# Nanobody substitutions against an Fe2OG dioxygenase domain-containing protein

Target, an Fe2OG dioxygenase domain-containing protein from Pseudomonadota: MSPEAIADAIADTIAAELAEPGWCVVPNYLDAAETAGLRQECLTAHAKNTFHRAGVGRGTAEIRDEIRGDQVLWIDETTAGPALKTVLSKLEALRLSVNRHLFLGLFDVELHFAVYPSGAGYRRHLDRFQDDDRRTLTVILYLNENWSAADGGLLRFWPNQAEAALEIEPSGGTLVTFLSDRFWHEVAPAQRQRLSLTGWFRRR

Starting nanobody (VHH): QVQLQESGGGLVQAGGSLRLSCAASGNKRALRAMGWYRQAPGKEREFVAAILASGFTNYADSVKGRFTISRDNAKNTVYLQMNSLKPEDTAVYYCASYGLKYWGQGTQVTVSS

Predicted complex (target, then binder):
Amino acid sequence: MSPEAIADAIADTIAAELAEPGWCVVPNYLDAAETAGLRQECLTAHAKNTFHRAGVGRGTAEIRDEIRGDQVLWIDETTAGPALKTVLSKLEALRLSVNRHLFLGLFDVELHFAVYPSGAGYRRHLDRFQDDDRRTLTVILYLNENWSAADGGLLRFWPNQAEAALEIEPSGGTLVTFLSDRFWHEVAPAQRQRLSLTGWFRRR
Amino acid sequence: QVQLQESGGGLVQAGGSLRLSCAASGNKRALRAMGWYRQAPGKEREFVAAILASGFTNYADSVKGRFTISRDNAKNTVYLQMNSLKPEDTAVYYCASYGLKYWGQGTQVTVSS
């Protein structure tokens, strides 16, 4: 099977899950080399003090550590390193496949690296606000190495608010993706630094 | 293996309303995403609205605020409520399934000025 045929099959699987139930977890979406390369680019940028403390709310300027404790660096595609360019290419293939199968009209993607210091988390929230947020599909790519249950830092994800959360380890190479308007989620504190590439496909 | 049957088309004056239905049968996996497309004479078929089995909806800019797509999973039926109709909405309306694999035969909507 060609690399293109494999990529199409993965994208079709993701599209089917996004149609119902509206979310998908894909272990090893990035292989070990892709994950390690992107992790290195994230850590290099973080060491250069290019990250900002993340805010809360629409158009965010307010920093509320009791709500979210991550530091973020928004991606500029024109300065992307080689590992990030590879990931952007995979995400573009996903955008095109999802648009073809689900008619979602995804126009672009906005992404940031996220670094949670040890002990930091993010309280339960939705990614899209009711007052016209173009964010349509959330994507999270985990970059961590050798994650274990003792490290904590689970993504808690509610497929249905009336039921218990699904708990997802932030293992490197894992993609988590979901429709941004309806799935509450939170990041539990970890005993170590926690890394991801996070963002949103948006409609016009 | 999937059959789609549209109904509810007709002639209506500008400013009026119509409700289209698409009854679907067959492979349930093909019903994961359902949409409406339309084709006016001499034009390419264009997207109108879509709904996922999860309930998520998407609309073309030209119909936002005027058209509402909905589904009844028990009846395997998708609806398109069309309000504030304009002559530019005149077209054959087609129901389509996941991946554009299955299409209905179409239903004519004509909006007179």

The site comprised the target's helical stretch around A16 and A19, a helix end and loop running from H101 to L104, and a neighbouring patch including T136, L179, R182 and R203. All three of the nanobody's CDR loops touched it. Residues are numbered sequentially along each chain, not by an antibody scheme.

All structures and binding effects here were computed, not measured, and could be mistaken. Each mutant was built from and compared with the current lead, initially the starting nanobody.

## G35D and L52S

In CDR1, G35 grazed target F103, while L52 in CDR2 lay against the target's A19, L102 and L104. Engineered into the current lead, G35D and L52S greatly loosened predicted binding, and no reliable complex emerged. Either stripping a leucine from this nonpolar patch or placing a charge beside a phenyl ring could have been responsible.

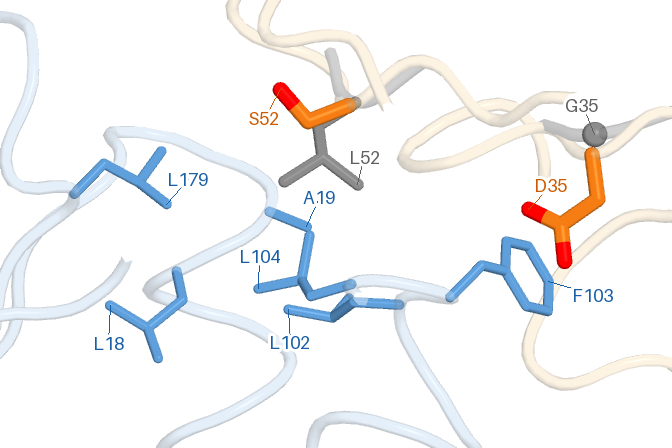
L52S and G35D laid onto the lead's pose near target A19 and L102 to L104, with old side chains gray, new ones orange and target residues blue. Dashes in these pictures mark polar contacts in a single prediction; the text counts only contacts that most of the models share.

## F56I

The CDR2 residue F56 rested against the target's L104, T136, L179, D181, R182 and R203. In terms of predicted binding, F56I was a long step backward, leaving the binder's placement uncertain. Isoleucine is also hydrophobic, so this patch probably needed the reach and flat face of a ring.

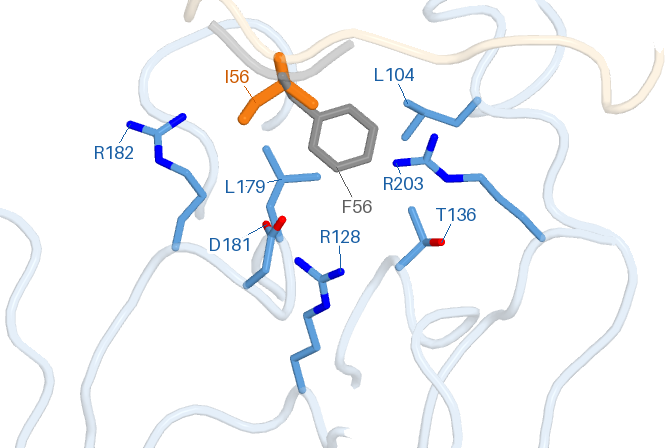
F56I among target L104, T136, L179, R182 and R203.

## Y98F

In CDR3, Y98 hydrogen-bonded to the backbone of target A16 and leaned on target H101 and L102. The computed call on Y98F was much worse, with no dependable binding geometry. Only the hydroxyl had been removed, which suggested that its hydrogen bond anchored the loop.

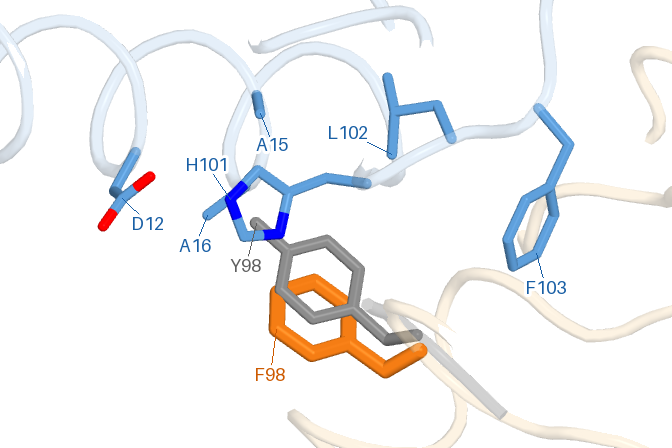
Y98F laid onto the lead's pose beside target A16, H101 and L102.

## R32Y and A33Y

In CDR1, R32 lay along the target's A16 and A19, and A33 sat against its L102 and F103. Once R32Y and A33Y were in the sequence, predicted affinity was far lower, and the model could not settle on a complex. The rings may have crowded a close-fitting surface, though neither substitution could be blamed individually.

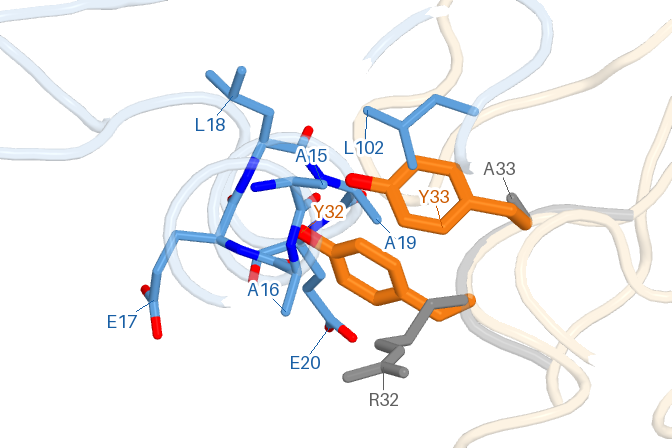
R32Y and A33Y laid onto the lead's pose near target A16, A19 and L102.

## G99F

The CDR3 residue G99 made a backbone-to-backbone hydrogen bond with target H101. The predicted affinity class for G99F was severely compromised, and no trustworthy pose was found. Glycine permits close approach and unusual backbone angles, and phenylalanine plausibly interfered with one or both.

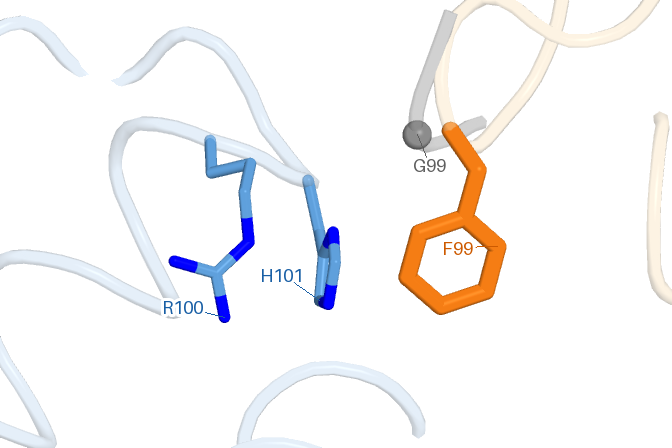
G99F beside target R100 and H101.

## A53L and S54N

In CDR2, A53 touched target E20, and S54 used its backbone to hydrogen-bond with target A19 and R182. When the binder took on A53L and S54N, the result was a large predicted improvement in binding, and this mutant became the current lead.

L53 still lay against target E20. N54 kept the backbone bonds and added side-chain hydrogen bonds to the target backbone at L18 and A19. An amide suits the exposed carbonyls at a helix end, which may explain the gain, although leucine's share was not separated out. Farther away, binder R29 formed a salt bridge with target D12, and binder Y98 hydrogen-bonded to that aspartate's side chain and backbone.

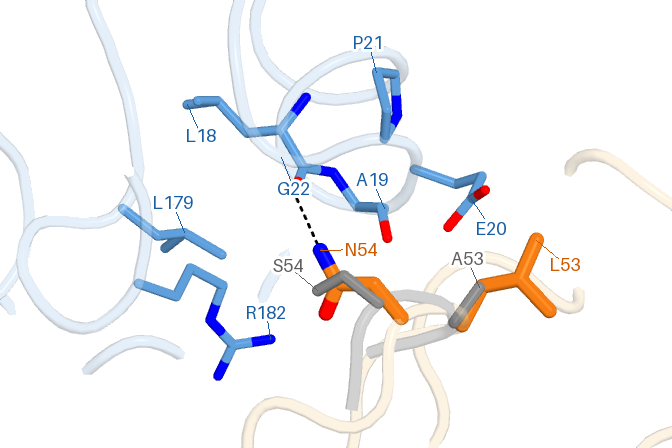
A53L and S54N near target L18, A19, E20 and R182.

## R32M and L52F

Binder R32 now hydrogen-bonded to the target backbone at A16 and E20, while binder L52 still covered target A19, L102 and L104. Introducing R32M and L52F sharply weakened modelled binding, and the complex was no longer well defined. Methionine cannot replace arginine's hydrogen bonds, and phenylalanine may have overfilled the leucine's space; either could have contributed.

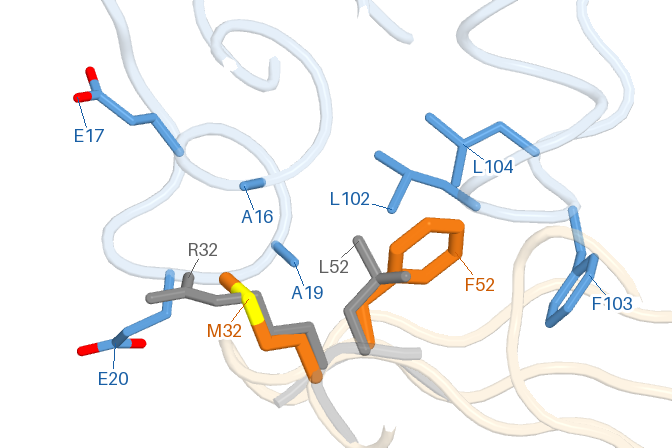
R32M and L52F laid onto the lead's pose near target A16, A19, E20 and L102.

## Y98F

In this lead, binder Y98 hydrogen-bonded to target D12 and A16 and nestled against target A15, H101 and L102. For predicted binding, Y98F was again a major setback, with no convincing docked arrangement. The same result in a second background strengthened the inference that the ring needed its hydroxyl.

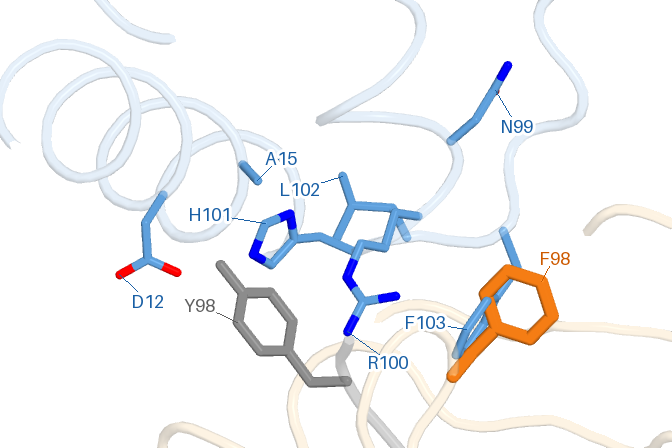
Y98F laid onto the lead's pose among target D12, A15, H101 and L102.

## N54K

Binder N54 donated hydrogen bonds to the target backbone at L18 and A19, close to target R182. The prediction for N54K came out far worse, and the binder could not be placed with confidence. Lysine was probably too long to reproduce those bonds, and its charge may have been unwelcome near the arginine.

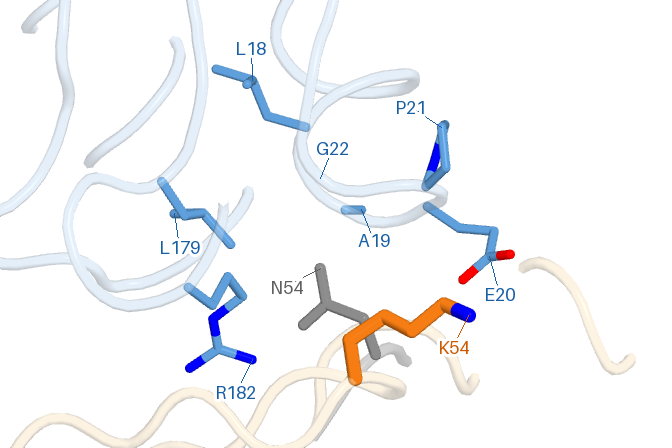
N54K near target L18, A19 and R182.

## R29M and R32V

In CDR1, R29 paired with target D12, and R32 bonded to the target backbone at A16 and E20. With R29M and R32V in place, expected affinity was lower. M29 only brushed target A16, and V32 retained packing on target A19. Binder Y98 also lost its bond to the target's D12 side chain, and the packing of binder L52 and N54 thinned. The arginines' polar contacts seemed to help seat the surrounding interface.

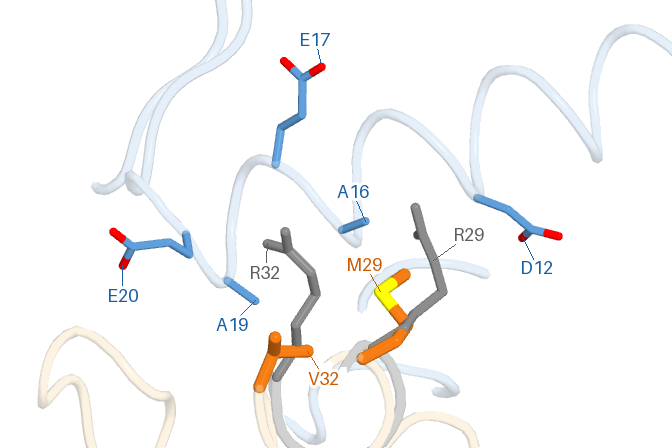
R29M and R32V along target D12, A16, A19 and E20.

## S97W and G99Y

In CDR3, S97 made only glancing contact with target F103, and G99 paired with the backbone of target H101. Predicted affinity for S97W with G99Y was badly compromised, and no credible complex was obtained. The result echoed G99F, consistent with little room for a ring at binder position 99, though the tryptophan may also have clashed.

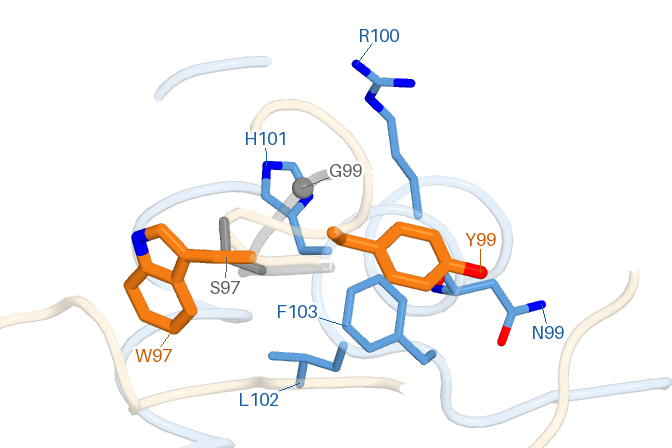
S97W and G99Y laid onto the lead's pose near target R100, H101 and F103.

## R32G

Besides its hydrogen bonds to the target backbone, binder R32 packed along target A16 and A19. Giving the binder R32G resulted in a predicted loss of binding. G32 scarcely reached target A19, and no other contacts were lost. This single substitution suggested that the arginine contributed directly, although the complex could form without it.

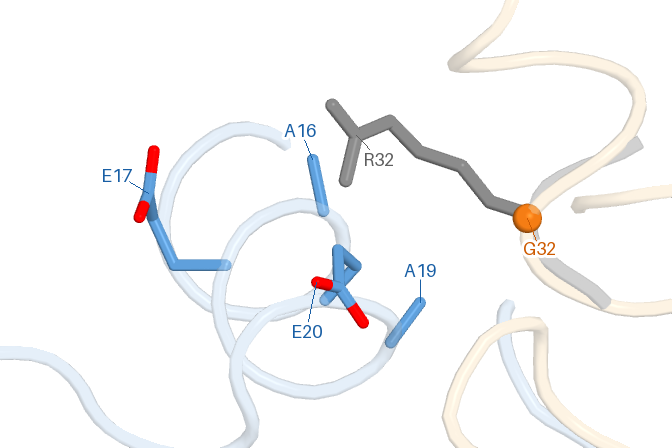
R32G beside target A16, A19 and E20.

## N58D

The CDR2 residue N58 hydrogen-bonded to the target backbone at F103 and L104, and also to target R203. Built into the current lead, N58D markedly loosened computed binding. D58 gained a salt bridge with target R203 but gave up the backbone bonds. Binder F56 lost contact with target T136, and binder Y98 with target D12. Asparagine can both donate and accept hydrogen bonds, and the new charge pair apparently could not make up for the missing donor.

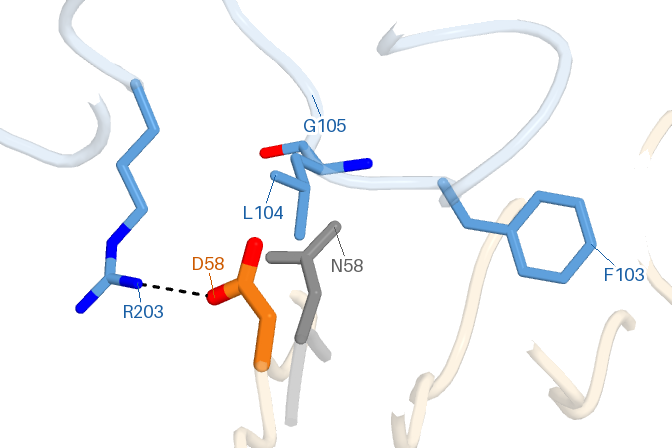
N58D near target F103, L104 and R203.

## A50S and Y98R

In CDR2, A50 sat against target F103, while binder Y98 spanned the target's D12, A16, H101 and L102. In modelled binding, A50S with Y98R fell far behind the current lead. S50 added a hydrogen bond to the backbone of target F103, but R98 abandoned the tyrosine's contacts and merely skimmed that phenylalanine. Binder F47 came away from target F103, and binder G99 lost its bond to target H101. Given the Y98F results, losing tyrosine was the likelier cause, though it was not isolated here.

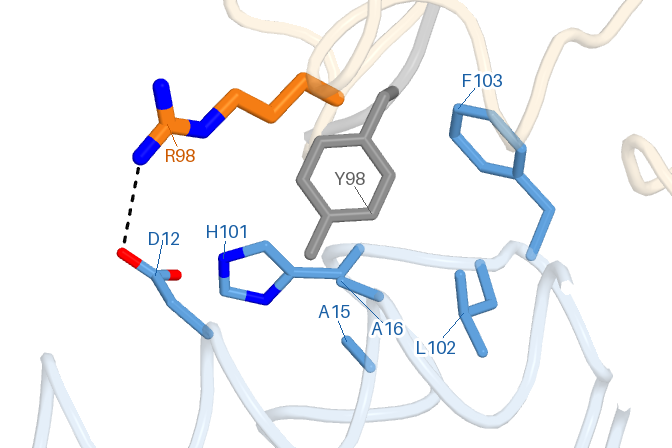
Y98R near target D12, A16, H101 and F103.

## A33I

Binder A33 fitted against target L102 and F103. The computed verdict on A33I was much worse, with no reliable pose. Even against hydrophobic neighbours, a larger nonpolar side chain did not help. Together with the earlier mutant carrying A33Y, this pointed to a space with room for little more than a methyl group.

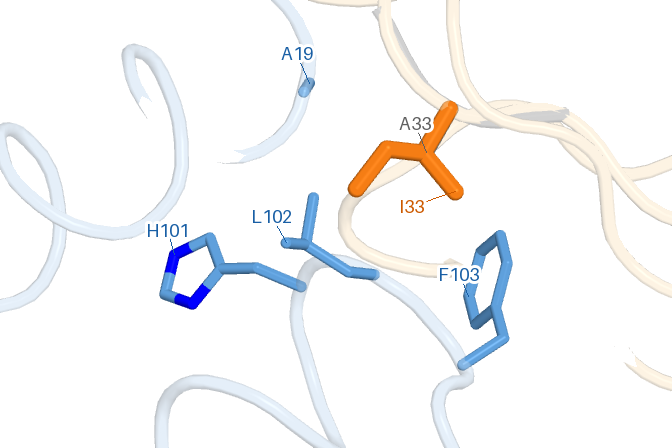
A33I laid onto the lead's pose beside target L102 and F103.

## L100K

The binder's L100, in CDR3, packed against target F103. Once L100K was in the sequence, predicted affinity was higher, and the mutant became the current lead. K100 kept that contact, and the binder's framework residue Y37 now touched target F103 too. Lysine's flexible hydrocarbon stem may have let the ring settle closer to the framework, but the contacts did not establish the cause.

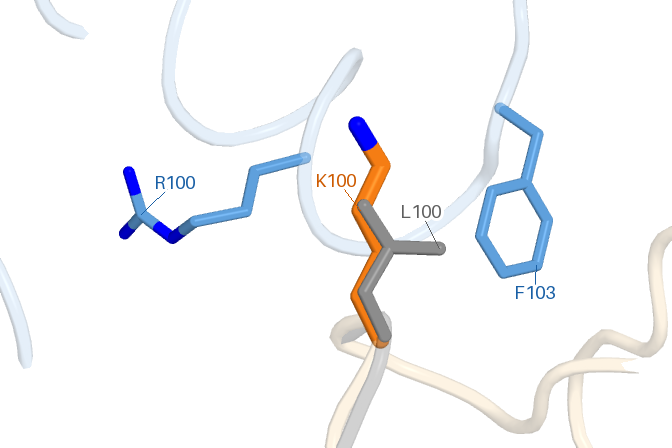
L100K near target R100 and F103.

## A96V and K101D

In the binder's CDR3, A96 was just within reach of target F103, and K101 had no lasting target contact. The predicted affinity class for A96V with K101D was improved, and both were carried into the current lead. V96 packed against target F103, while binder D101 formed a salt bridge with target R100. Filling a small gap and reversing a charge near an arginine were both plausible benefits, but their shares remained unknown.

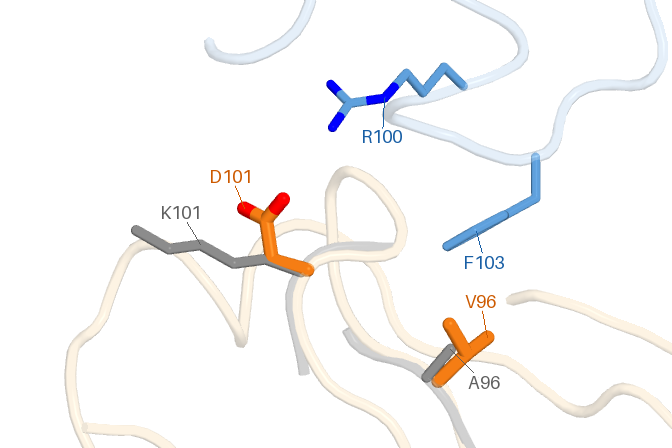
A96V and K101D near target R100 and F103.

## N54D

By this point, the side chain of binder N54 bonded to the target backbone at L18, A19 and P21. Changing it through N54D produced a predicted loss of binding, so the lead was retained. D54 gained a salt bridge with target R182 and kept its main-chain bond to target A19, but the side-chain bonds to the target backbone disappeared. The salt bridge from binder R29 to target D12 was also lost. As with N58D, a donor to backbone carbonyls seemed worth more than a new charge pair.

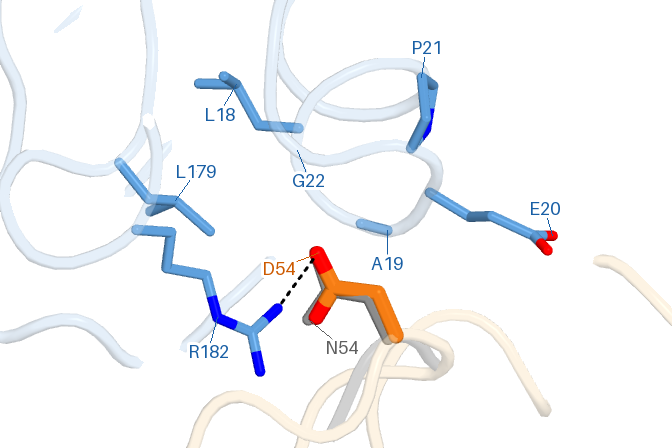
N54D near target L18, A19, P21 and R182.

## The final design and the target's preferences

The best design overall carried A53L, S54N, A96V, L100K and K101D. It was predicted to bind far better than the starting nanobody, with a confidently modelled interface.

Final nanobody: QVQLQESGGGLVQAGGSLRLSCAASGNKRALRAMGWYRQAPGKEREFVAAILLNGFTNYADSVKGRFTISRDNAKNTVYLQMNSLKPEDTAVYYCVSYGKDYWGQGTQVTVSS

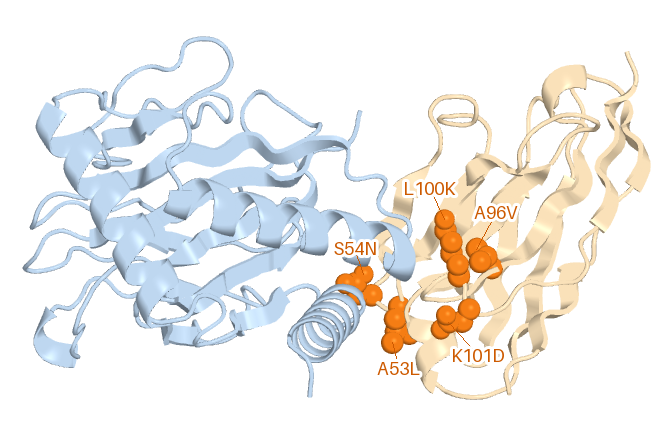
The whole final complex, with the target pale blue, the binder pale orange and side chains that differ from the start as orange spheres.

The predictions favored a close-fitting cradle around target F103, formed by binder A33, Y37, F47, A50, V96 and the stem of K100. Beside it, they favored keeping leucine at binder position 52 against target A19, L102 and L104, and phenylalanine at 56 over the patch around target L179.

Hydrogen bonds to the target backbone appeared just as important. The predictions favored asparagine at binder positions 54 and 58, tyrosine with its hydroxyl at 98, and glycine at 99. Around these, they favored binder arginines at 29 and 32 along the target helix from D12 to A19. Leucine at binder 53 and aspartate at 101, facing target R100, were also in the preferred design, though each was tested only with a partner.

The predictions argued against added bulk at binder positions 33 and 99, removing the ring at 56, lysine at 54, and trading either asparagine for aspartate to gain a salt bridge.